# Antibody variants against a Kurthia group I intron endonuclease

The target is a group I intron endonuclease from Kurthia: MDHRKELKEQYKEIKIEAGIYTITNTQSGDVYVGELNNLKRLNGIQFQLKTNTHNIKKLQADWNELGEGGFKFEVIEVIKQPETGYFDMKKELEKRQLHWIEQLSPAYNA

The starting antibody Fv, numbered sequentially along each chain: VH: QVQLQESGPGLVKPSQTLSLTCSFSGFSISTDFTIVGWIRQPSGKGLEWLAHISPNDEKYYNPSLKSRLTISKDTSKNQVSLKITSVTAADTAVYFCARESADGEYEASWGQGTLVTVSS VL: DIQMTQSTSSLSASVGDRVTITCRASQSIGDDLNWYQQKPGKAVKLLIYWASNLQSGVPSRFSGSGSGTDYTLTISSLQQEDFATYFCQQFYNGAFTFGQGTKLEIK

Structure prediction before any mutation:
């Protein structure tokens, strides 16, 4: 068994967290605010932009023009799940994403 | 385990339409952050991308072959198909289906390939 | 259309050698580049994704570097099992093209 692969799998499982992220066009300052129930899936968002399959057309067009080097990804909030009790992660993510959209007025979410 | 299996006719006559199907197990072709597509390799030659399809049914084709290619998916059967019209001997190749996924860590998986010969 | 050029079609080397395989894009593609290994009778294997990331399960003697238009795959100490054909593949803007391949042969 590959010991290094085993260790990487353990680290991934420990760091599975939901949250809110931004993508910033560093040339224009325009921002996109997104949510993920697992922040390790930011690779998936990058993959969509790299393969021209992202659903926000203006963001995709700017990405195709500027390339990845023209954008900055940031996690701006990690959502903590209570140890006990009922918790609706989908609803909490929607609430927190809306909060950040109100705070940042992101051009790509308009 | 993710597995991909190509299915094709083996032999096709010139001017006919070549039809290929890729069957998937171990994942759904509707999974976000995934693309599925087709690559071919003529004997002793390099790899040539043909087409791929996203979960949202967006389709991408090799521009040099676009007029002859149709990619489609059948979500209920977990299958992706490719059609190539008006085949010639130049279409003789091993045809691979492949999947790329960034749902978590990036990965890519290819089928074993299926030989298609275009001959009169 | 973005063309990928592997200027060396065949390379001879010995076990233990440091080997470098190059790939050039006809325009800037950032890090939208993968490296694959192909052996007869075996499935094509992803080695390096997005220019420099080592795929899980691939030996650490493999590394990738480059950005913009020029990319390299390096094998730091060649092993018997590394004799194969190596392809680069770009996927900038969702259109895929492959280099012609570099066949690595035992000397």
């Amino acid at each position: 068994m590959d010991h290094r692969k085993e260790l990487k799998e353990q680290y991934k499982e420990i760091k599975i967290e939901a949250g809110i992220y931004t993508i910033t066009n560093t040339q224009s300052g325009d921002v996109y605010v997104g949510e993920l129930n697992n922040l390790k899936r930011l690779n998936g968002i990058q993959f969509q932009l790299k393969t021209n399959t992202h659903n926000i057309k203006k963001l995709q067009a700017d990405w195709n023009e500027l390339g990845e080097g023209g954008f900055k990804f940031e996690v701006i909030e990690v959502i903590k799940q209570p140890e006990t009790g009922y918790f609706d992660m989908k609803k909490e993510l929607e609430k927190r994403q809306l909060h950040w959209i109100e705070q940042l007025s992101p051009a790509y979410n308009a | 385990q993710v597995q991909l299996q190509e299915s094709g006719p083996g032999l096709v006559k010139p001017s006919q339409t070549l039809s290929l199907t890729c069957s998937f197990s171990g994942f759904s072709i509707s999974t976000d952050f995934t693309i599925v597509g087709w690559i071919r390799q003529p004997s002793g030659k390099g790899l040539e991308w043909l087409a791929h399809i996203s979960p949202n049914d967006e389709k991408y084709y090799n521009p040099s072959l676009k007029s002859r290619l149709t990619i489609s998916k059948d979500t209920s059967k977990n299958q992706v198909s490719l059609k190539i019209t008006s085949v010639t001997a130049a279409d003789t190749a091993v045809y691979f289906c492949a999947r790329e996924s960034a749902d978590g860590e990036y990965e890519a998986s290819w089928g074993q390939g299926t030989l298609v010969t275009v001959s009169s | 259309d973005i063309q990928m050029t592997q200027s060396t079609s065949s390379l001879s080397a010995s076990v233990g050698d440091r080997v470098t395989i190059t790939c050039r894009a006809s325009q800037s593609i950032g890090d939208d580049l993968n490296w694959y290994q192909q052996k007869p009778g075996k499935a094509v294997k992803l080695l390096i994704y997005w220019a420099s990331n080592l795929q899980s399960g691939v030996p650490s003697r493999f590394s990738g570097s480059g950005s913009g238009t020029d990319y390299t795959l390096t094998i730091s100490s060649l092993q018997q099992e590394d004799f194969a054909t190596y392809f680069c593949q770009q996927f900038y803007n969702g259109a895929f093209t492959f280099g012609q391949g570099t066949k690595l042969e035992i000397k």

All structures and binding effects described here come from computation, and none is an experimental measurement.

## Around target Phe47

Heavy Ile35, in CDR-H1, rests against target Phe47 and Thr51. What does the swap to its isomer, heavy I35L, do?

Predicted affinity increases, and this variant becomes the incumbent, the design on which further mutations are made. Leucine touches the same residues, so the contacts alone do not explain the gain. Its branch point, farther from the backbone, may simply fit this surface better.

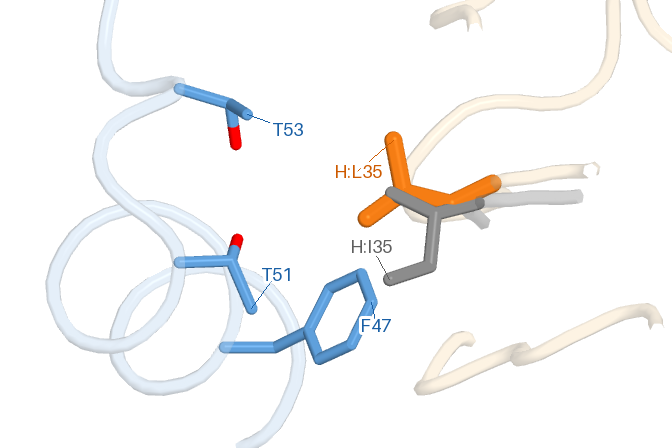
Heavy I35L beside target Phe47, Thr51 and Thr53, with the old side chain in gray, the new one in orange and target residues in blue. In every panel, a dashed line is a polar contact in that particular model; the description keeps to bonds found in a majority of the models.

In CDR-H3, heavy Ala102 touches target Phe47 and shares a backbone hydrogen bond with target Gly44. How does heavy A102I fare?

It lowers predicted affinity, so alanine stays. Isoleucine contacts target Asn43, Gly44 and Phe47, but the backbone bond disappears and the pose shifts. Heavy His52 gains a hydrogen bond to target Thr51, while light Asp31 loses its salt bridge to target Lys50. A side chain that branches right beside the backbone is probably awkward here.

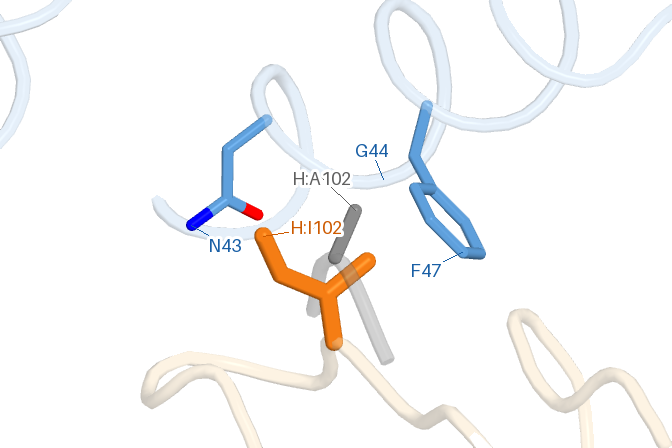
Heavy A102I with target Asn43, Gly44 and Phe47.

Light Trp50, in CDR-L2, lies across target Asn43, Gln46, Phe47 and Lys50. What follows from light W50Y?

Predicted affinity is about the same, and the incumbent keeps tryptophan. Tyrosine only grazes target Lys8, Phe47 and Lys50, while heavy Tyr60 picks up contact with target Asn52. Either the larger ring contributes less than its contacts suggest, or the gain elsewhere compensates.

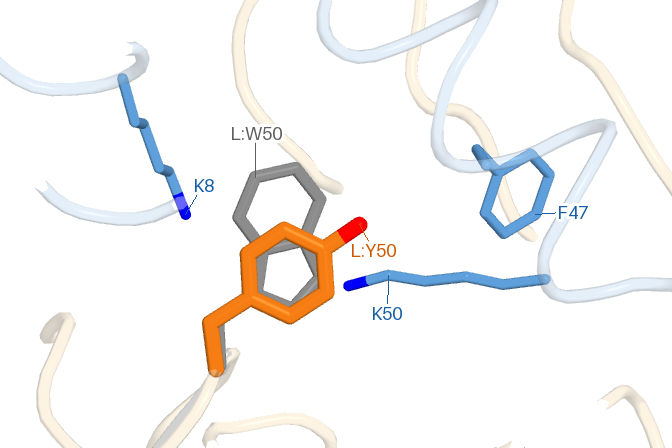
Light W50Y near target Lys8, Phe47 and Lys50, with the old binder laid onto the new pose.

## The light chain near target Lys50

Light Gly94, in CDR-L3, makes a backbone-to-backbone hydrogen bond with target Lys50. What happens when light G94L adds a side chain?

Predicted affinity decreases, and the mutation is dropped. Leucine leans on target Asn52, but the backbone bond is gone. Contacts also rearrange in heavy CDR-H2, and light Asp31 loses its salt bridge to target Lys50. Glycine may permit a close approach or a backbone shape that leucine cannot match.

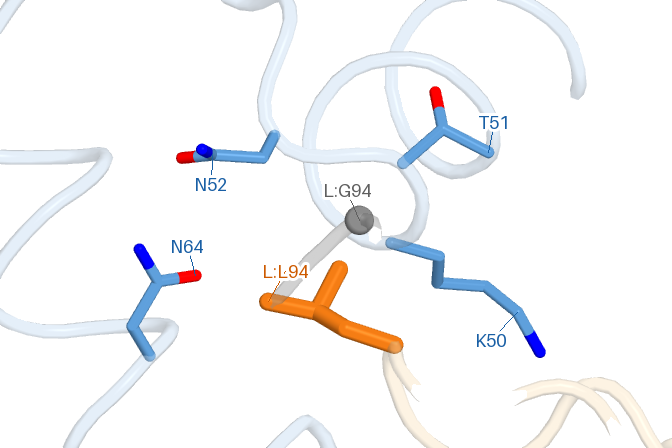
Light G94L with target Lys50, Thr51, Asn52 and Asn64.

Light Asp32, in CDR-L1, touches target Lys50 and forms a salt bridge with it, but also sits near the like charge of target Glu68. Where does light D32Y leave the balance?

There is little change in predicted affinity, and aspartate remains. Tyrosine still lies against target Lys50 and adds a hydrogen bond to target Trp63. That bond and relief from repulsion plausibly offset the lost salt bridge.

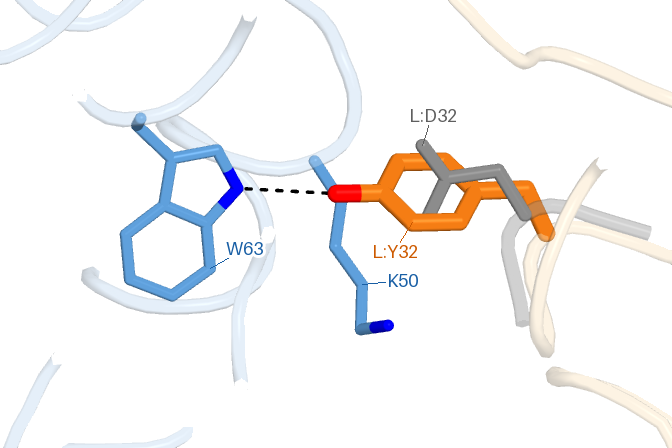
Light D32Y with target Lys50 and Trp63.

Light G94K puts a flexible, positive side chain on the glycine whose backbone bonds to target Lys50. How does this compare with the incumbent?

The variant has lower predicted affinity and is set aside. Lysine reaches target Asn64, but light Asn93 loses its own contact there, and both light positions lose their backbone bonds to target Lys50. Since leucine and lysine differ so much, the likely problem is the loss of glycine itself.

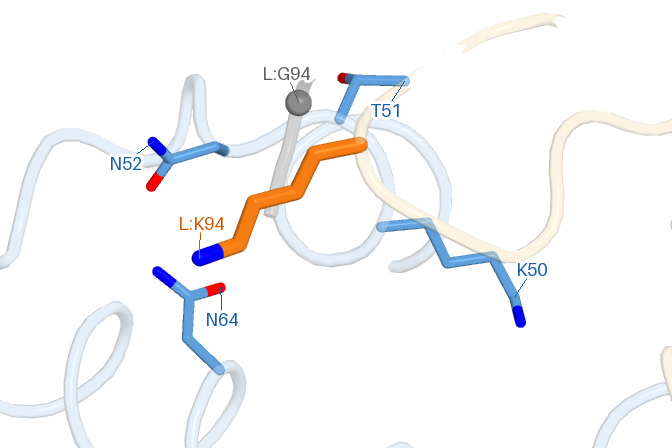
Light G94K with target Lys50, Thr51, Asn52 and Asn64.

## CDR-H1 and CDR-L3

Heavy Leu35 sits against target Phe47 and Thr51. What is the effect of heavy L35N, which is similar in shape but polar?

A decrease in predicted affinity leaves leucine in place. Asparagine still touches target Phe47 and hydrogen-bonds to target Thr51, while light Asn93 loses its backbone bond to target Lys50. The new bond probably does not repay the cost of stripping water from an amide beside an aromatic ring.

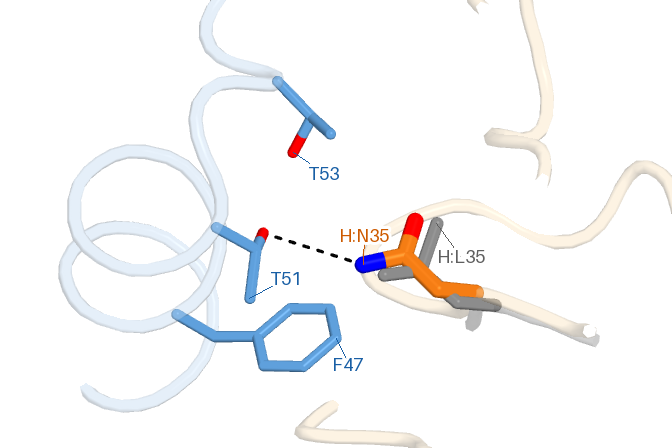
Heavy L35N with target Phe47, Thr51 and Thr53.

Light Tyr92, in CDR-L3, only brushes target Lys50, Asn64 and Gly67. What does light Y92W change?

Predicted affinity increases, and tryptophan joins heavy Leu35 in the incumbent. The larger ring settles on target Gly67, whose lack of a side chain may leave backbone open for a flat ring to cover. Light Asp32 also no longer lies close to target Glu68 in this model, which could help.

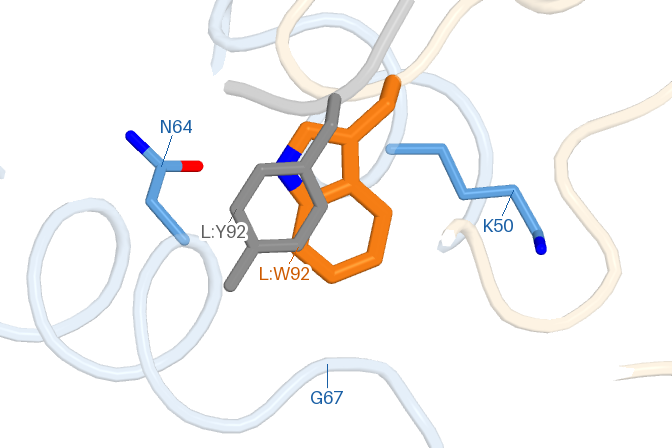
Light Y92W with target Lys50, Asn64 and Gly67.

Light Tyr49, in the framework, has no consistent target contact, and light Gly94 now just skims target Lys50, Thr51 and Asn52. What comes of light Y49F/G94R?

Predicted affinity decreases sharply, and neither mutation is kept. Light Phe49 likewise makes no stable contact. Light Arg94 meets target Asn52, while light Asn93 loses its backbone bond to target Lys50 and its contact with target Asn64. The resemblance to light G94K points toward the arginine, although this variant cannot separate the two mutations.

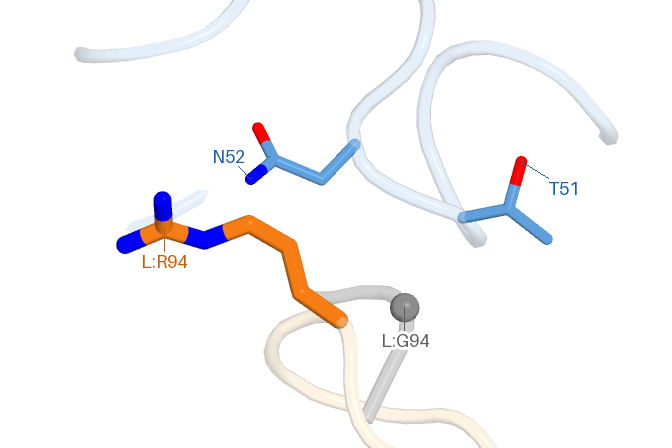
Light G94R with target Thr51 and Asn52.

Heavy Phe33, in CDR-H1, covers target Arg41, Gly44, Ile45 and Gln48. Light Asn93 touches target Asn64 and bonds through its backbone to target Lys50. How does heavy F33Y/light N93G perform?

The pair decreases predicted affinity, so the incumbent stands. Heavy Tyr33 keeps the ring's contacts, but light Gly93 has only glancing contact with target Lys50, Asn52 and Asn64, and light Asp32 stops packing against that lysine. A loosened CDR-L3 is a reasonable explanation, though neither mutation is isolated here.

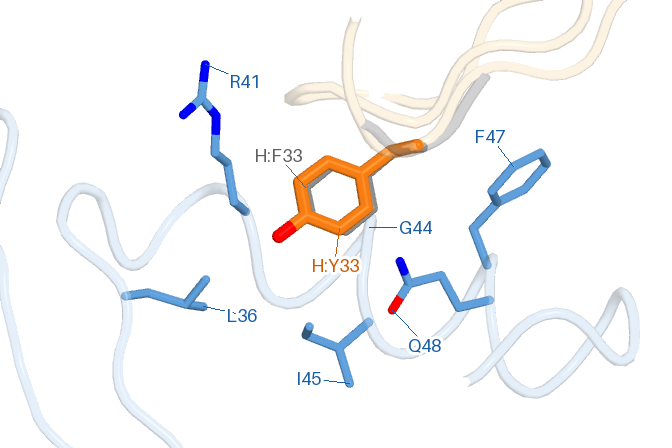
Heavy F33Y with target Arg41, Gly44, Ile45, Gln48 and their neighbors.

## The loops facing target Arg41 to Lys57

Heavy Ala102 touches target Phe47 and bonds to the backbone of target Gly44, while light Gly94 lightly contacts target Lys50, Thr51 and Asn52. What results from heavy A102G/light G94D?

A large decrease in predicted affinity rules the pair out. The modelled pose is too uncertain for its contacts to be read. Glycine might loosen CDR-H3, and aspartate might disturb CDR-L3 as other replacements of light Gly94 appear to, but their shares are unknown.

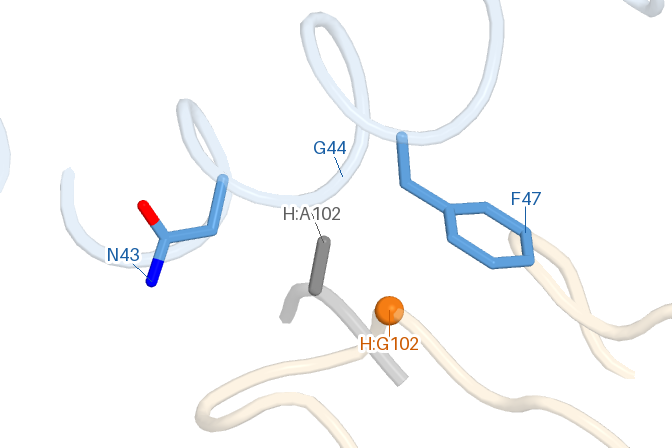
Heavy A102G with target Asn43, Gly44 and Phe47.

In CDR-H2, heavy Glu58 forms a salt bridge with target Lys57. Heavy Tyr60 lies on target Asn52 and Thr53 and hydrogen-bonds to the asparagine's backbone. What does heavy E58K/Y60F bring?

Predicted affinity increases, and both mutations enter the incumbent. Heavy Lys58 lies against target Asn52 and bonds to its backbone and side chain, while heavy Phe60 preserves the ring contacts. Heavy Ser54, Ala102 and Asp103 gain packing against target Thr53, Asn43 and Arg41, respectively. The lysine seems to take over the tyrosine's hydrogen bonding, and the closer fit may outweigh the lost salt bridge. The credit belongs to the pair.

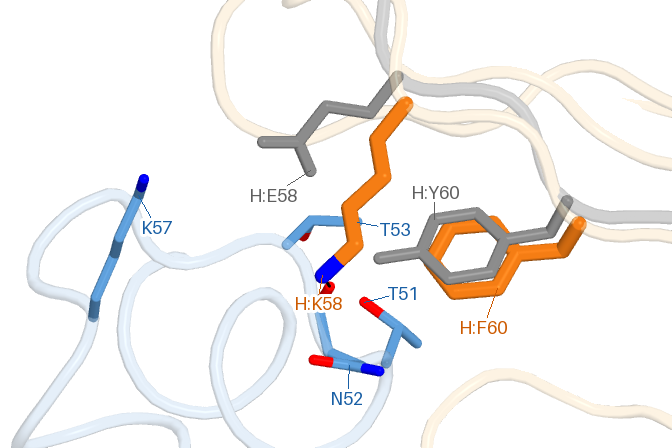
Heavy E58K/Y60F with target Thr51, Asn52, Thr53 and Lys57.

Heavy Phe60 now rests on target Asn52 and Thr53, and heavy Ala102 on target Asn43 and Phe47. How does the interface respond to heavy F60H/A102F?

Predicted affinity holds roughly level, and the incumbent is retained. Histidine bonds to the backbone of target Asn52 as heavy Lys58 loses its bonds to that residue, and heavy Asn56 gains bonds to target Thr53 and Asn55. Heavy Phe102 keeps alanine's contacts and makes the backbone bond to target Gly44. Opposing effects could be cancelling, but the ring's fit suggests that isoleucine's difficulty here lies in shape more than size.

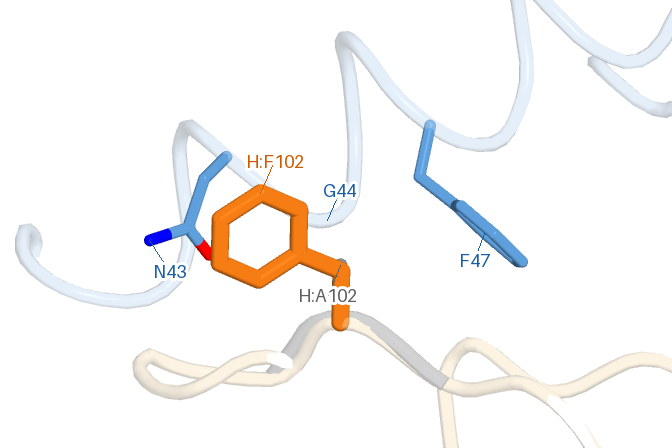
Heavy A102F with target Asn43, Gly44 and Phe47.

Heavy Asp103, in CDR-H3, lies against target Arg41 and forms a salt bridge with it. What does heavy D103T do?

Predicted affinity decreases steeply, so aspartate stays. Threonine hardly reaches the arginine, and target Asn43 loses both its contact with heavy Ala102 and its bond to the backbone of heavy Gly104. The charge pair probably supplies attraction and also holds the neighboring loop residues in place.

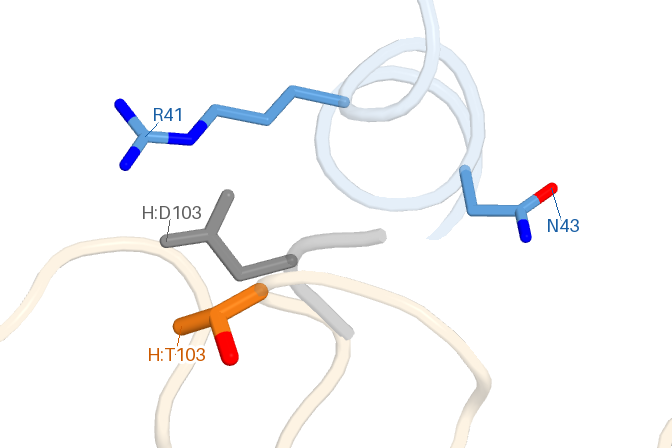
Heavy D103T with target Arg41 and Asn43.

Heavy Phe33 spans target Arg41, Gly44, Ile45 and Gln48 along a helix. What is the effect of heavy F33Y alone?

Predicted affinity is essentially unchanged, and phenylalanine is kept. Tyrosine covers target Gly44, Ile45 and Gln48, though no longer Arg41, so the hydroxyl appears tolerable. This makes light N93G the likelier cause of the decrease with heavy F33Y/light N93G, with the caveat that the incumbent has since changed.

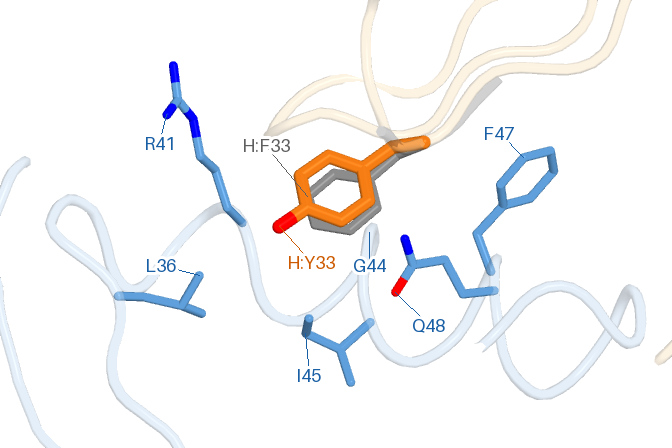
Heavy F33Y with target Leu36, Arg41, Gly44, Ile45, Phe47 and Gln48.

Heavy Phe60 contacts target Asn52 and Thr53. What happens when heavy F60I replaces its ring with a branched aliphatic group?

The variant about matches the incumbent in predicted affinity and is not adopted. Isoleucine retains target Asn52, while heavy Asn56 and Lys58 pick up target Thr53 and light Gly94 bonds to the backbone of target Lys50. Other residues apparently make up for the missing ring.

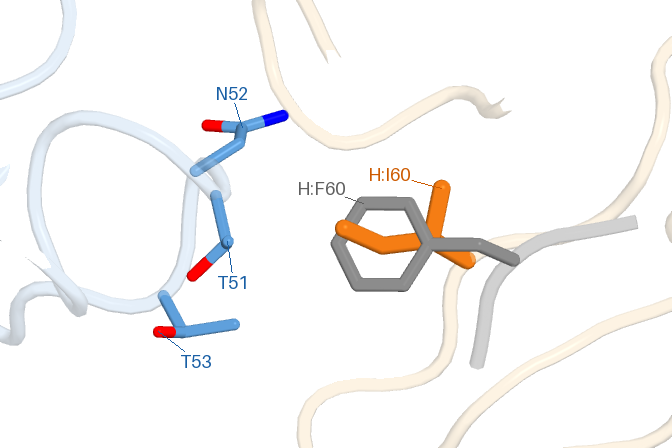
Heavy F60I with target Thr51, Asn52 and Thr53.

Heavy F33L makes a similar exchange at the ring covering target Arg41, Gly44, Ile45 and Gln48. How does it turn out?

Here predicted affinity decreases, and phenylalanine remains. Leucine touches target Gly44 and Gln48 but misses Arg41 and Ile45. A broad, flat ring likely spans the helix surface around the glycine in a way that leucine cannot.

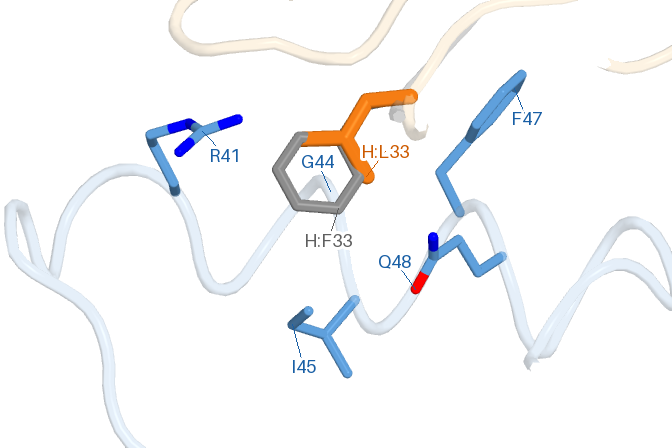
Heavy F33L with target Arg41, Gly44, Ile45, Phe47 and Gln48.

## The whole interface

The best design overall carries heavy I35L/E58K/Y60F and light Y92W. Its predicted affinity is far higher than that of the start, and its interface is modelled with confidence.

Its sequence: VH: QVQLQESGPGLVKPSQTLSLTCSFSGFSISTDFTLVGWIRQPSGKGLEWLAHISPNDKKFYNPSLKSRLTISKDTSKNQVSLKITSVTAADTAVYFCARESADGEYEASWGQGTLVTVSS VL: DIQMTQSTSSLSASVGDRVTITCRASQSIGDDLNWYQQKPGKAVKLLIYWASNLQSGVPSRFSGSGSGTDYTLTISSLQQEDFATYFCQQFWNGAFTFGQGTKLEIK

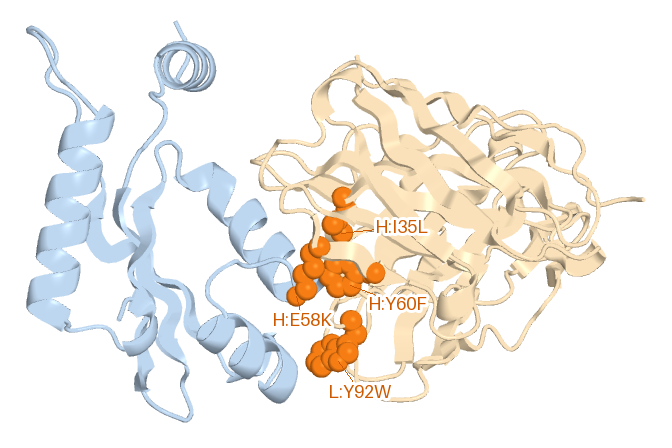
The final complex, with the target in pale blue, the binder in pale orange and the side chains that differ from the start as orange spheres.

Along the target helix from Arg41 to Thr51, the predictions favor aspartate at heavy 103 to pair with target Arg41, an aromatic ring at heavy 33 over target Gly44, and leucine at heavy 35 against target Phe47 and Thr51. At target Asn52 and Thr53, they favor heavy Lys58 together with Phe60, although isoleucine serves about as well as that ring. In CDR-L3, they favor light Trp92 over target Gly67, with light Asn93 and Gly94 preserved so that the backbone can meet target Lys50. Light positions 32 and 50 each accept tyrosine.

The predictions argue against giving up the salt bridge at heavy 103, trading the ring at heavy 33 for leucine, putting a polar amide at heavy 35 or placing isoleucine at heavy 102. Most consistently, they disfavor adding a side chain at light 94.